# Mutating a minibinder against snaclec agkicetin-C subunit beta-like

The target was the snaclec agkicetin-C subunit beta-like protein from Labridae, or possibly one domain of it.

Target sequence: MEAVLVKENKTWEEALEYCRDRQSDLVSLMFEAAQKEVLKISNNSQTAQVWTGLRNLADSWLWVDGEKMMYQAWKGDEMPRCPALRHRCGALLPKEGRWESWDCTKKLNFVCHKFGGGN

Starting binder sequence: MVFRLDEEQYEELLRLKEEFASENSDREEPAEKILRFFADLPPGRSPRSERYVRRLAEVLEGKSIDKRREIVDFFAWLLGRRVPER

Predicted complex (target, then binder):
């Protein structure tokens, strides 16, 4: 896995399109090790939060790259069950090392990642 | 992971979405057509295709028709990206 911080301010959907145009995805934080690696590069972000591949659909959280959600680092140690209607996207807080639901229309820096050999 | 659609595949996906959106009923058939569309993309029945179809089916299970529309619209956008010409 290779993760890259993109220091451009984009909405969640714009950020996803950016990553996918470069044959990557918004980052999935599947394991603690992946979380730690992404936190290191996210310290250089220009925004207080960075977009990840977390998306809420019909009250379910998922990684947009299709990875299974096994590791969790939600702020407050609790998965947001009924986020506000606009807060359907997940952001990483680099200073706290935690995730929070956030307004998908806000423009933030974001992290793309690649897996070797993928389409 | 992204399914890269050629022009014909992309137009078919749009047609299926229109069919789903225009039906004024609780029918499940249009949603299943979209699931099958993604399941039949090359390479069909690969572990990769099956993972996405399984994830989509899991998220759809037990949802009201309005929530299923939201999920289908998002997955169609997420997975059915048109391949830009080089």
């Amino acid at each position: 896995m290779e993760a890259v911080l993109v220091k451009e301010n984009k909405t969640w959907e714009e950020a996803l399109e950016y990553c996918r145009d470069r044959q990557s995805d918004l980052v999935s934080l599947m394991f603690e090790a992946a979380q730690k690696e992404v936190l290191k590069i996210s310290n250089n972000s220009q925004t207080a939060q960075v977009w990840t591949g977390l998306r809420n659909l019909a009250d379910s959280w998922l990684w947009v790259d299709g990875e299974k959600m096994m590791y969790q680092a939600w702020k407050g140690d609790e998965m947001p069950r009924c986020p506000a209607l606009r807060h359907r996207c997940g952001a990483l807080l680099p200073k706290e090392g935690r995730w929070e639901s956030w307004d998908c229309t806000k423009k933030l820096n974001f992290v793309c990642h690649k897996f070797g050999g993928g389409n | 992971m992204v399914f890269r659609l050629d022009e014909e595949q992309y137009e078919e996906l749009l047609r299926l979405k229109e069919e789903f959106a225009s039906e004024n009923s609780d029918r499940e058939e249009p949603a299943e057509k979209i699931l099958r569309f993604f399941a039949d993309l090359p390479p069909g029945r690969s572990p990769r295709s099956e993972r996405y179809v399984r994830r989509l089916a899991e998220v759809l299970e037990g949802k009201s028709i309005d929530k299923r529309r939201e999920i289908v619209d998002f997955f169609a956008w997420l997975l059915g990206r048109r391949v830009p010409e080089r």

All structures and binding effects described here were computed, and none was measured.

## Candidate 1: F20L, Y52Q and R68K

Predicted affinity rose with F20L in helix 1, Y52Q in helix 3 and R68K in helix 4. The starting binder could not be placed reliably on the target. In the mutant, Gln52 hydrogen-bonded to target Arg20 and the backbone of target Val64, and rested against target Asp65. Binder Leu20 and Lys68 made no lasting contact. An amide can both donate and accept hydrogen bonds, so Gln52 plausibly suited this polar patch, although its effect was not isolated. This candidate became the parent sequence.

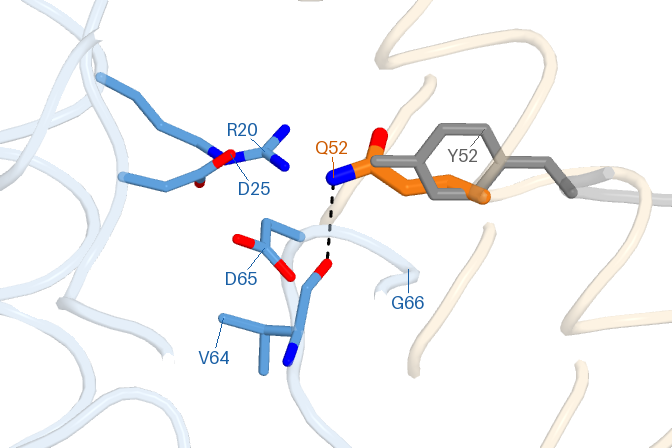
Y52Q with target Arg20, Asp25, Val64, Asp65 and Gly66; the old side chain is gray, the new one orange and the target residues blue. The close-ups each come from a single predicted structure, whose polar contacts are dashed; the text goes by what most predictions agree on, which may be fewer bonds.

## Candidate 2: V2H and K67Q

The combination of V2H in the N-terminal loop and K67Q in helix 4 was predicted to boost binding. Val2 had lain against target Arg20, which His2 only grazed. Gln67 kept the lysine's contact with target Ala58 but gave up its salt bridge to target Asp59. Elsewhere, binder Trp77 came to rest on target Trp12. The salt bridge thus appeared dispensable, though neither mutation could be credited alone. Both were carried forward.

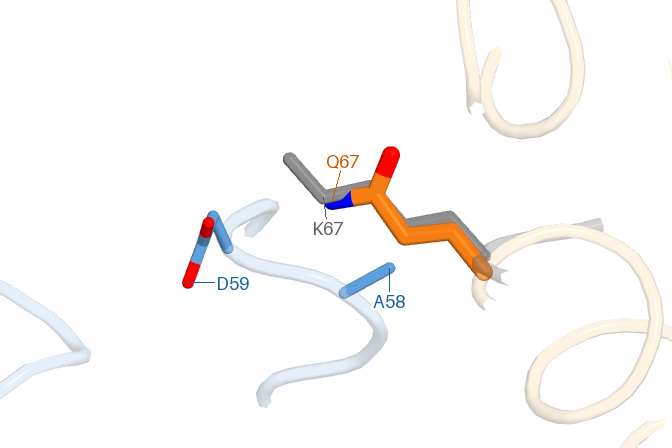
K67Q beside target Ala58 and Asp59.

## Candidate 3: Q67L and F75M

With Q67L and F75M, both in helix 4, the candidate was inferior to the parent sequence by the score. Leu67 still touched target Ala58, but Met75 did not maintain the contacts of Phe75 with target Leu57 and Leu62. Losing an aromatic ring from this hydrophobic surface may have outweighed the new hydrogen bonds from binder Gln52 to target Asp25 and from binder Lys63 to the backbone of target Ala58. Leu67 may also have contributed, and neither mutation was kept.

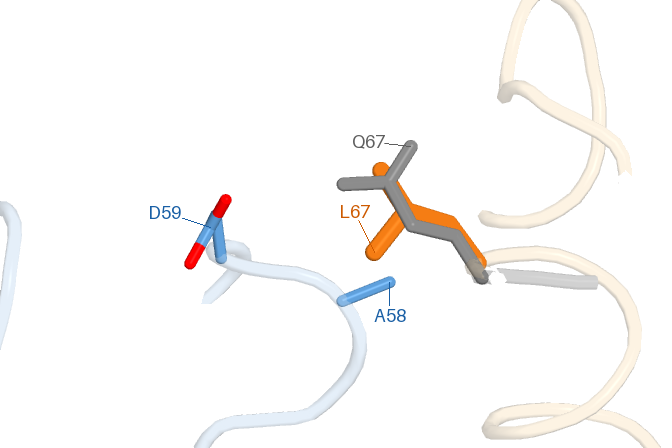
Q67L beside target Ala58 and Asp59.

## Candidate 4: R55E and V59P

Predicted affinity fell when helix 3 received R55E and V59P. Arg55 had leaned on target Gly66 and Lys68, whereas Glu55 only brushed the latter. Pro59 lost the valine's faint contacts with target Leu57, Ser60 and Leu62. Some contacts formed elsewhere, but others disappeared, including that of binder Phe75 with target Leu57. Proline lacks the backbone hydrogen used in helical hydrogen bonds, so distortion of the helix was one possible cause. The pair was discarded.

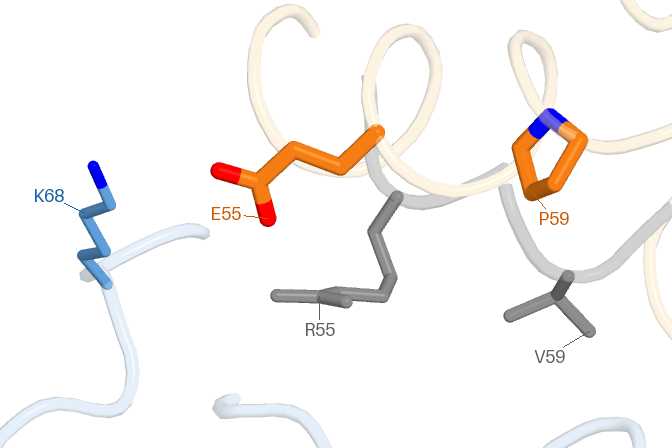
R55E and V59P with target Lys68, the old binder superimposed on the new pose.

## Candidate 5: S46I

The loop mutation S46I had a negative predicted effect. Ser46 had made no persistent contact with the target, yet the mutant could no longer be placed with confidence. Contacts did not explain this result, though a branched, hydrophobic side chain may have suited the loop poorly. Serine was retained.

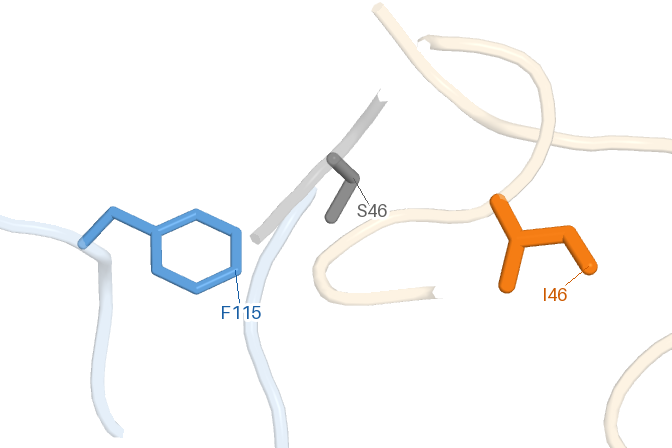
S46I with target Phe115, the variant superimposed on the earlier design's pose.

## Candidate 6: R51E and Q67M

R51E in helix 3 and Q67M in helix 4 made the design much less likely to bind, by the model. Arg51 had formed a salt bridge with target Glu67, hydrogen-bonded to the backbone of target Asp65 and lain along target Gly66. Binder Gln67 had touched target Ala58. The mutant had no reliable bound arrangement. Charge repulsion between Glu51 and target Glu67 was a reasonable explanation, but Q67M could have shared the blame. Both were dropped.

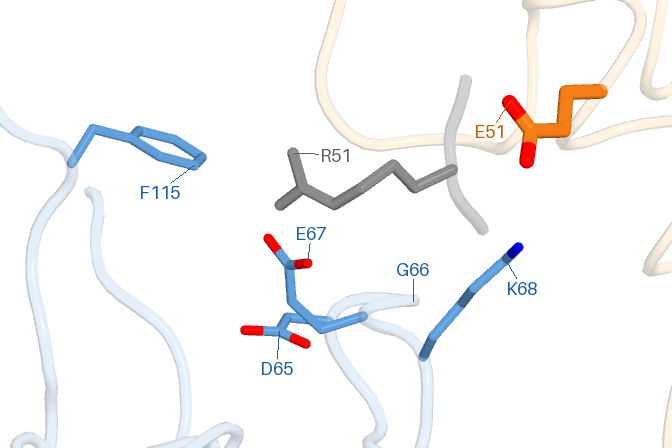
R51E with target Asp65, Gly66, Glu67, Lys68 and Phe115, the variant overlaid on the earlier design's pose.

## Candidate 7: A31S

A31S, in helix 2, was superior to the parent sequence by the score. The mutation added a hydroxyl group at a position where neither residue consistently touched the target, so the contacts offered no explanation. Ser31 entered the parent sequence.

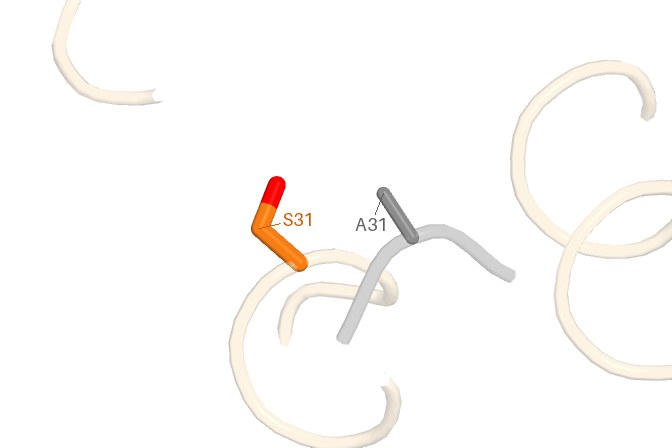
A31S, with no target residue near enough to be drawn.

## Candidate 8: Q67F

Predicted affinity fell sharply with Q67F in helix 4. Gln67 had rested against target Ala58, whereas the phenylalanine variant could not be positioned reliably. A rigid aromatic ring may have been too bulky or too nonpolar beside the target loop carrying Ala58 and Asp59. The earlier leucine and methionine results were consistent with a preference for a polar residue, though each involved a second mutation. Glutamine stayed.

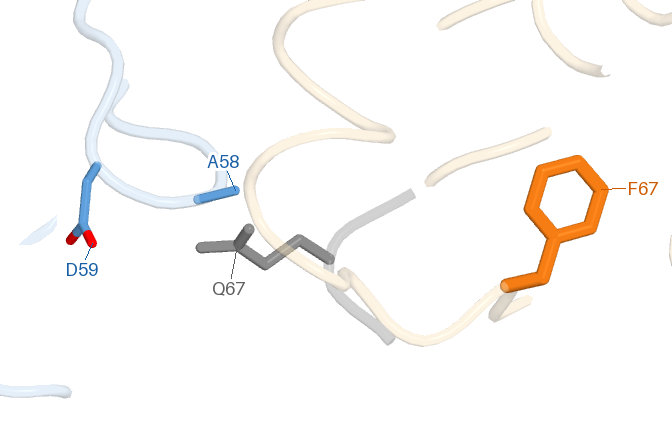
Q67F with target Ala58 and Asp59, the variant overlaid on the earlier design's pose.

## Candidate 9: M1S and L79F

The predicted effect of M1S at the N-terminus and L79F in helix 4 was positive. Ser1 lightly touched target Gln23, where Met1 had made no regular contact. Neither leucine nor phenylalanine at binder position 79 engaged the target consistently. So small a change at the interface did not reveal which mutation helped. Both were carried forward.

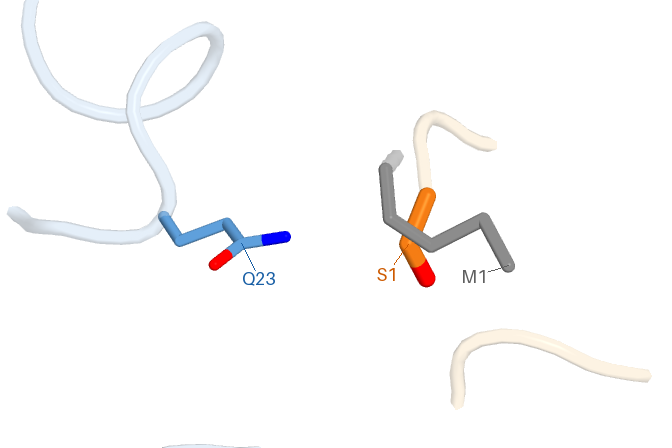
M1S beside target Gln23.

## Candidate 10: R51S and Q52S

Together, R51S and Q52S in helix 3 were predicted to diminish binding greatly. Ser51 still touched target Gly66 but lost the salt bridge to target Glu67. Ser52 hydrogen-bonded to the target backbone at Asp65, whereas Gln52 had done so at Val64. The binder shifted, bringing its Arg48 against target Phe115 and parting its Trp77 from target Trp12. The short, neutral serines probably could not replace the reach and charge of the original pair, and they were rejected.

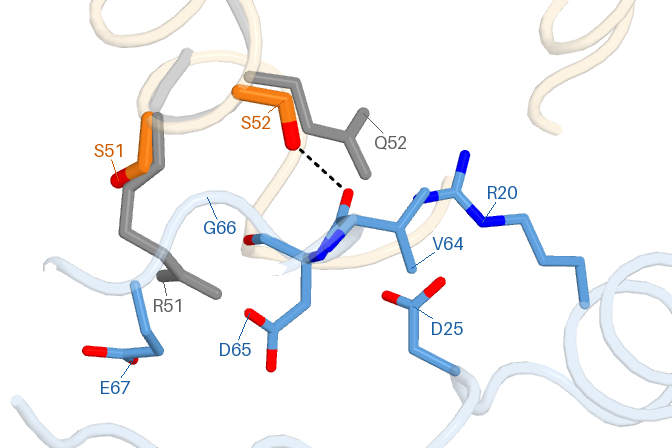
R51S and Q52S with target Arg20, Asp25, Val64, Asp65, Gly66 and Glu67.

## Candidate 11: S49G

With S49G in helix 3, the design was more likely to bind, by the model. Neither residue had a stable contact with the target. However, the neighboring binder Arg48 settled against target Arg20, while binder Gln52 lost its hydrogen bond to the backbone of target Val64. Glycine usually destabilizes helices, but here it may have allowed a useful local adjustment. The parent sequence acquired Gly49.

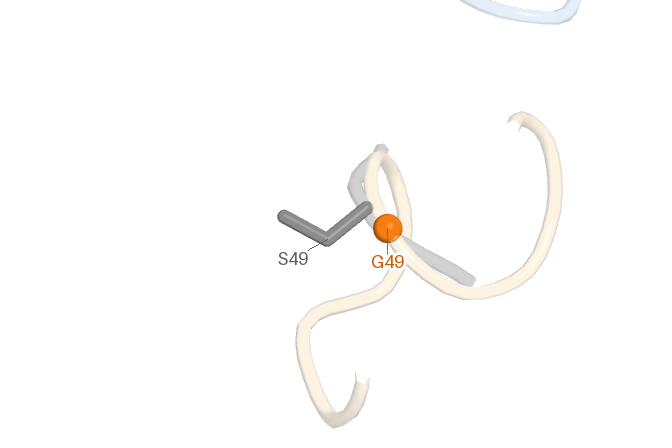
S49G, with no target residue close enough to show.

## Candidate 12: R27K

R27K in helix 2 left predicted affinity essentially unchanged. The exchange preserved a positive charge, and neither side chain made a lasting contact with the target. The parent sequence kept Arg27.

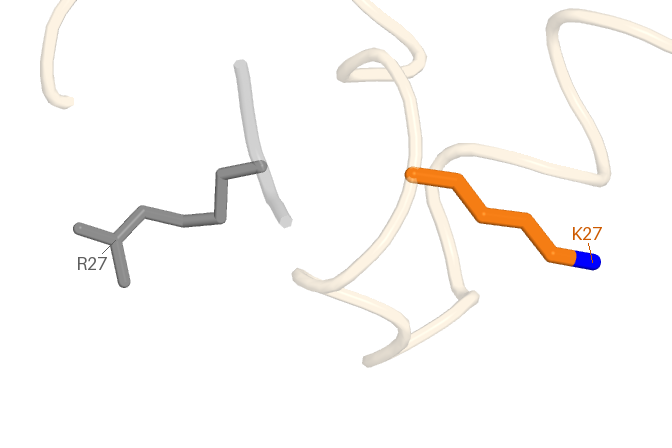
R27K, with the old binder superimposed on the new pose and no target residue within drawing range.

## Candidate 13: A57M

The helix 3 mutation A57M was far inferior by the score. Neither residue engaged the target directly, but binder Arg48 lost its contact with target Arg20 and its hydrogen bond to the backbone of target Ser24. Binder His2 took up contacts with target Arg20, Ser24 and Asp25. The larger methionine may have altered the binder's own packing and thereby rearranged the interface. Alanine was retained.

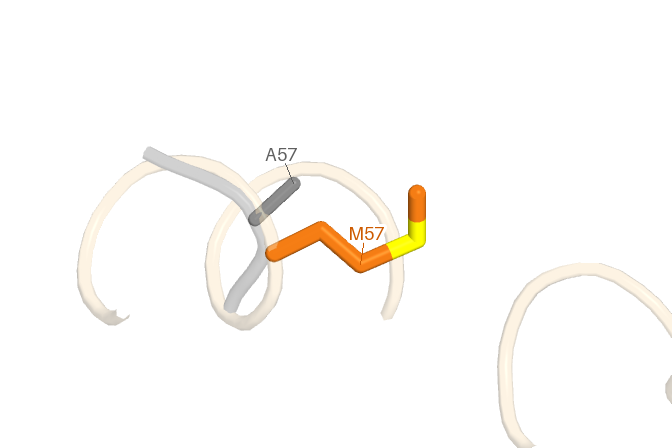
A57M, with no target residue near enough to appear.

## Candidate 14: R27K and P43A

The predicted effect of R27K in helix 2 combined with P43A in a loop was about neutral. Neither position held a contact with the target before or after mutation, in keeping with that result. The parent sequence remained as it was.

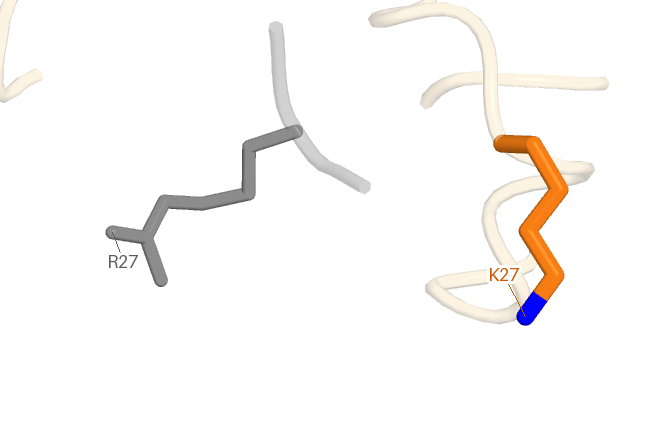
R27K, with the old binder overlaid on the new pose and no target residue close enough to draw.

## Candidate 15: R48W

R48W in helix 3 caused a large fall in predicted affinity. Arg48 had formed a salt bridge with target Asp25 and a hydrogen bond to the backbone of target Ser24, while lying against the like-charged target Arg20. Trp48 rested on target Ser24 and Phe115 without either polar interaction. Binder Gln52 also lost its hydrogen bond to target Arg20, and binder Val59 its contact with target Ser60. Aromatic packing seemed a poor substitute for the polar network, and the mutation was discarded.

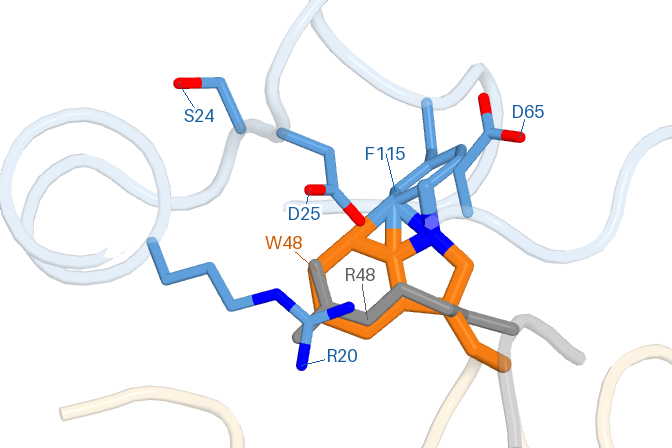
R48W with target Arg20, Ser24, Asp25, Asp65 and Phe115.

## Candidate 16: R48N

R48N, at the same helix 3 position, made the design much less likely to bind, by the model. Asn48 touched only target Phe115, and binder Gln52 again lost its hydrogen bond to target Arg20. Since both a small polar residue and a large aromatic one fared badly, the site probably favored arginine's length and charge, despite the positive target residue nearby. Arg48 stayed.

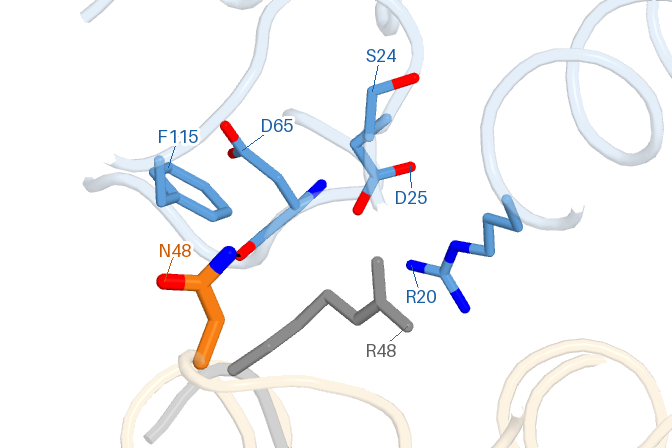
R48N with target Arg20, Ser24, Asp25, Asp65 and Phe115.

## Candidate 17: Q52R

Q52R in helix 3 had a strongly negative predicted effect. Arg52 gained a salt bridge to target Asp25 and a hydrogen bond to the backbone of target Val64. However, it placed a positive charge beside target Arg20, to which Gln52 had hydrogen-bonded, and binder Arg48 lost its contacts with target Arg20 and Ser24. Crowding another arginine into this patch probably cost more than the new salt bridge supplied. Glutamine was retained.

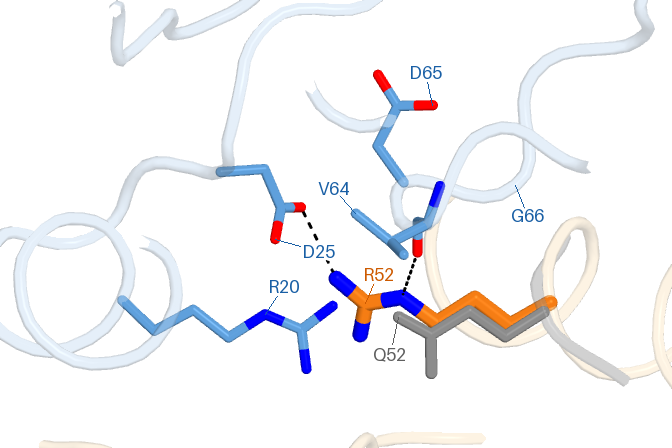
Q52R with target Arg20, Asp25, Val64, Asp65 and Gly66.

## Candidate 18: L41A and E50K

L41A in a loop and E50K in helix 3 were together predicted to diminish binding. Neither position had a persistent target contact in either design, but binder Gln52 switched its hydrogen bond from target Arg20 to the backbone of target Val64. The smaller loop residue or the reversed charge may have acted indirectly, and their effects could not be separated. Neither was kept.

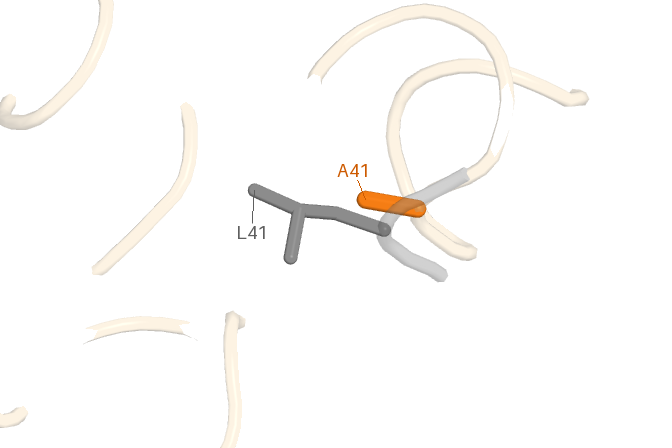
L41A, with no target residue within drawing range.

## Candidate 19: R82K

With R82K in the C-terminal loop, the design was about as likely to bind as the parent sequence, by the model. Arg82 had only skimmed target Glu17, and Lys82 made no regular contact, suggesting that the interaction contributed little. The mutation was not adopted.

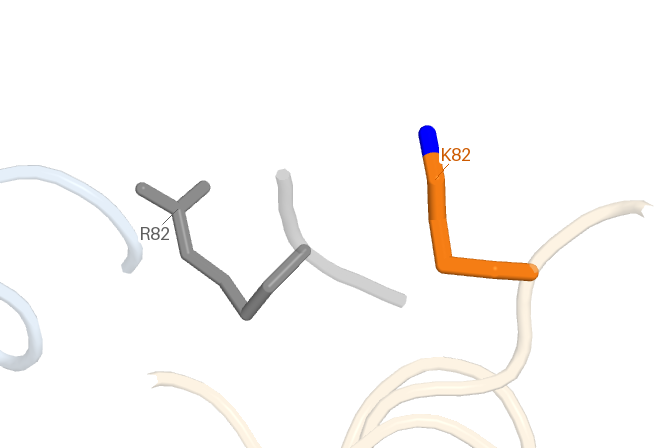
R82K, with the old binder superimposed on the new pose and no target residue near enough to show.

## What the predictions favor for this target

The best design was candidate 11, which carried M1S, V2H, F20L, A31S, S49G, Y52Q, K67Q, R68K and L79F. It was far superior to the starting binder by the score, and its interface was predicted with confidence.

Final binder sequence: SHFRLDEEQYEELLRLKEELASENSDREEPSEKILRFFADLPPGRSPRGERQVRRLAEVLEGKSIDQKREIVDFFAWLFGRRVPER

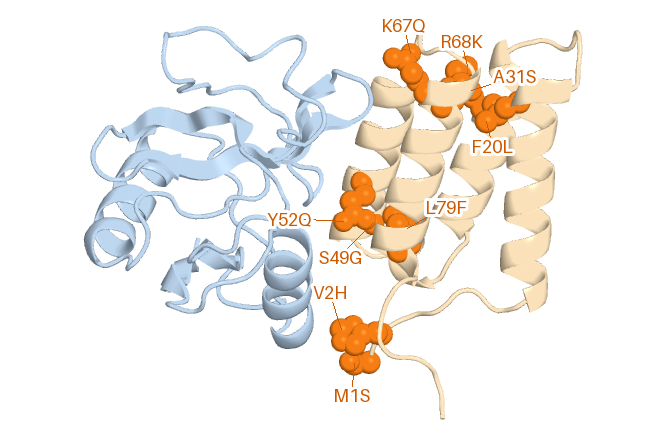
The final complex, with the target in pale blue, the binder in pale orange and the side chains that differ from the start as orange spheres.

The predictions favored long polar side chains on binder helix 3. Arg48 paired with target Asp25 and bonded to the backbone of target Ser24, while neutral Gln52 hydrogen-bonded to target Arg20. Single mutations supported both choices. Binder Arg51 formed a salt bridge with target Glu67, and binder Arg55 bonded to the backbone of target Gly66, although these arginines were tested only in double mutants.

On binder helix 4, the modelled interface was largely aromatic and aliphatic. Phe74 lay against target Trp12, Arg55, Leu57 and Val64; Phe75 against target Leu57; and Trp77 against target Trp12, Glu13 and Leu16. Binder Ile71 touched target Ala58, and binder Leu78 met target Val64 and Arg20, also making a backbone hydrogen bond to the latter. Of these binder residues only Phe75 was mutated, so the others' importance was inferred from structure. Binder Gln67 and Lys63 beside target Ala58, binder Val59 and Lys63 at target Ser60, and binder His2 at target Asp21 completed the interface.

The predictions argued against replacing binder Arg48, adding a positive charge at position 52 or placing phenylalanine at 67. With less certainty, they disfavored acidic residues at binder positions 51 and 55, serines at 51 and 52, proline at 59 and loss of the ring at 75. Binder positions without direct contacts mattered too, with the model preferring the small residues Ser31, Ser46, Gly49 and Ala57 to the alternatives tried.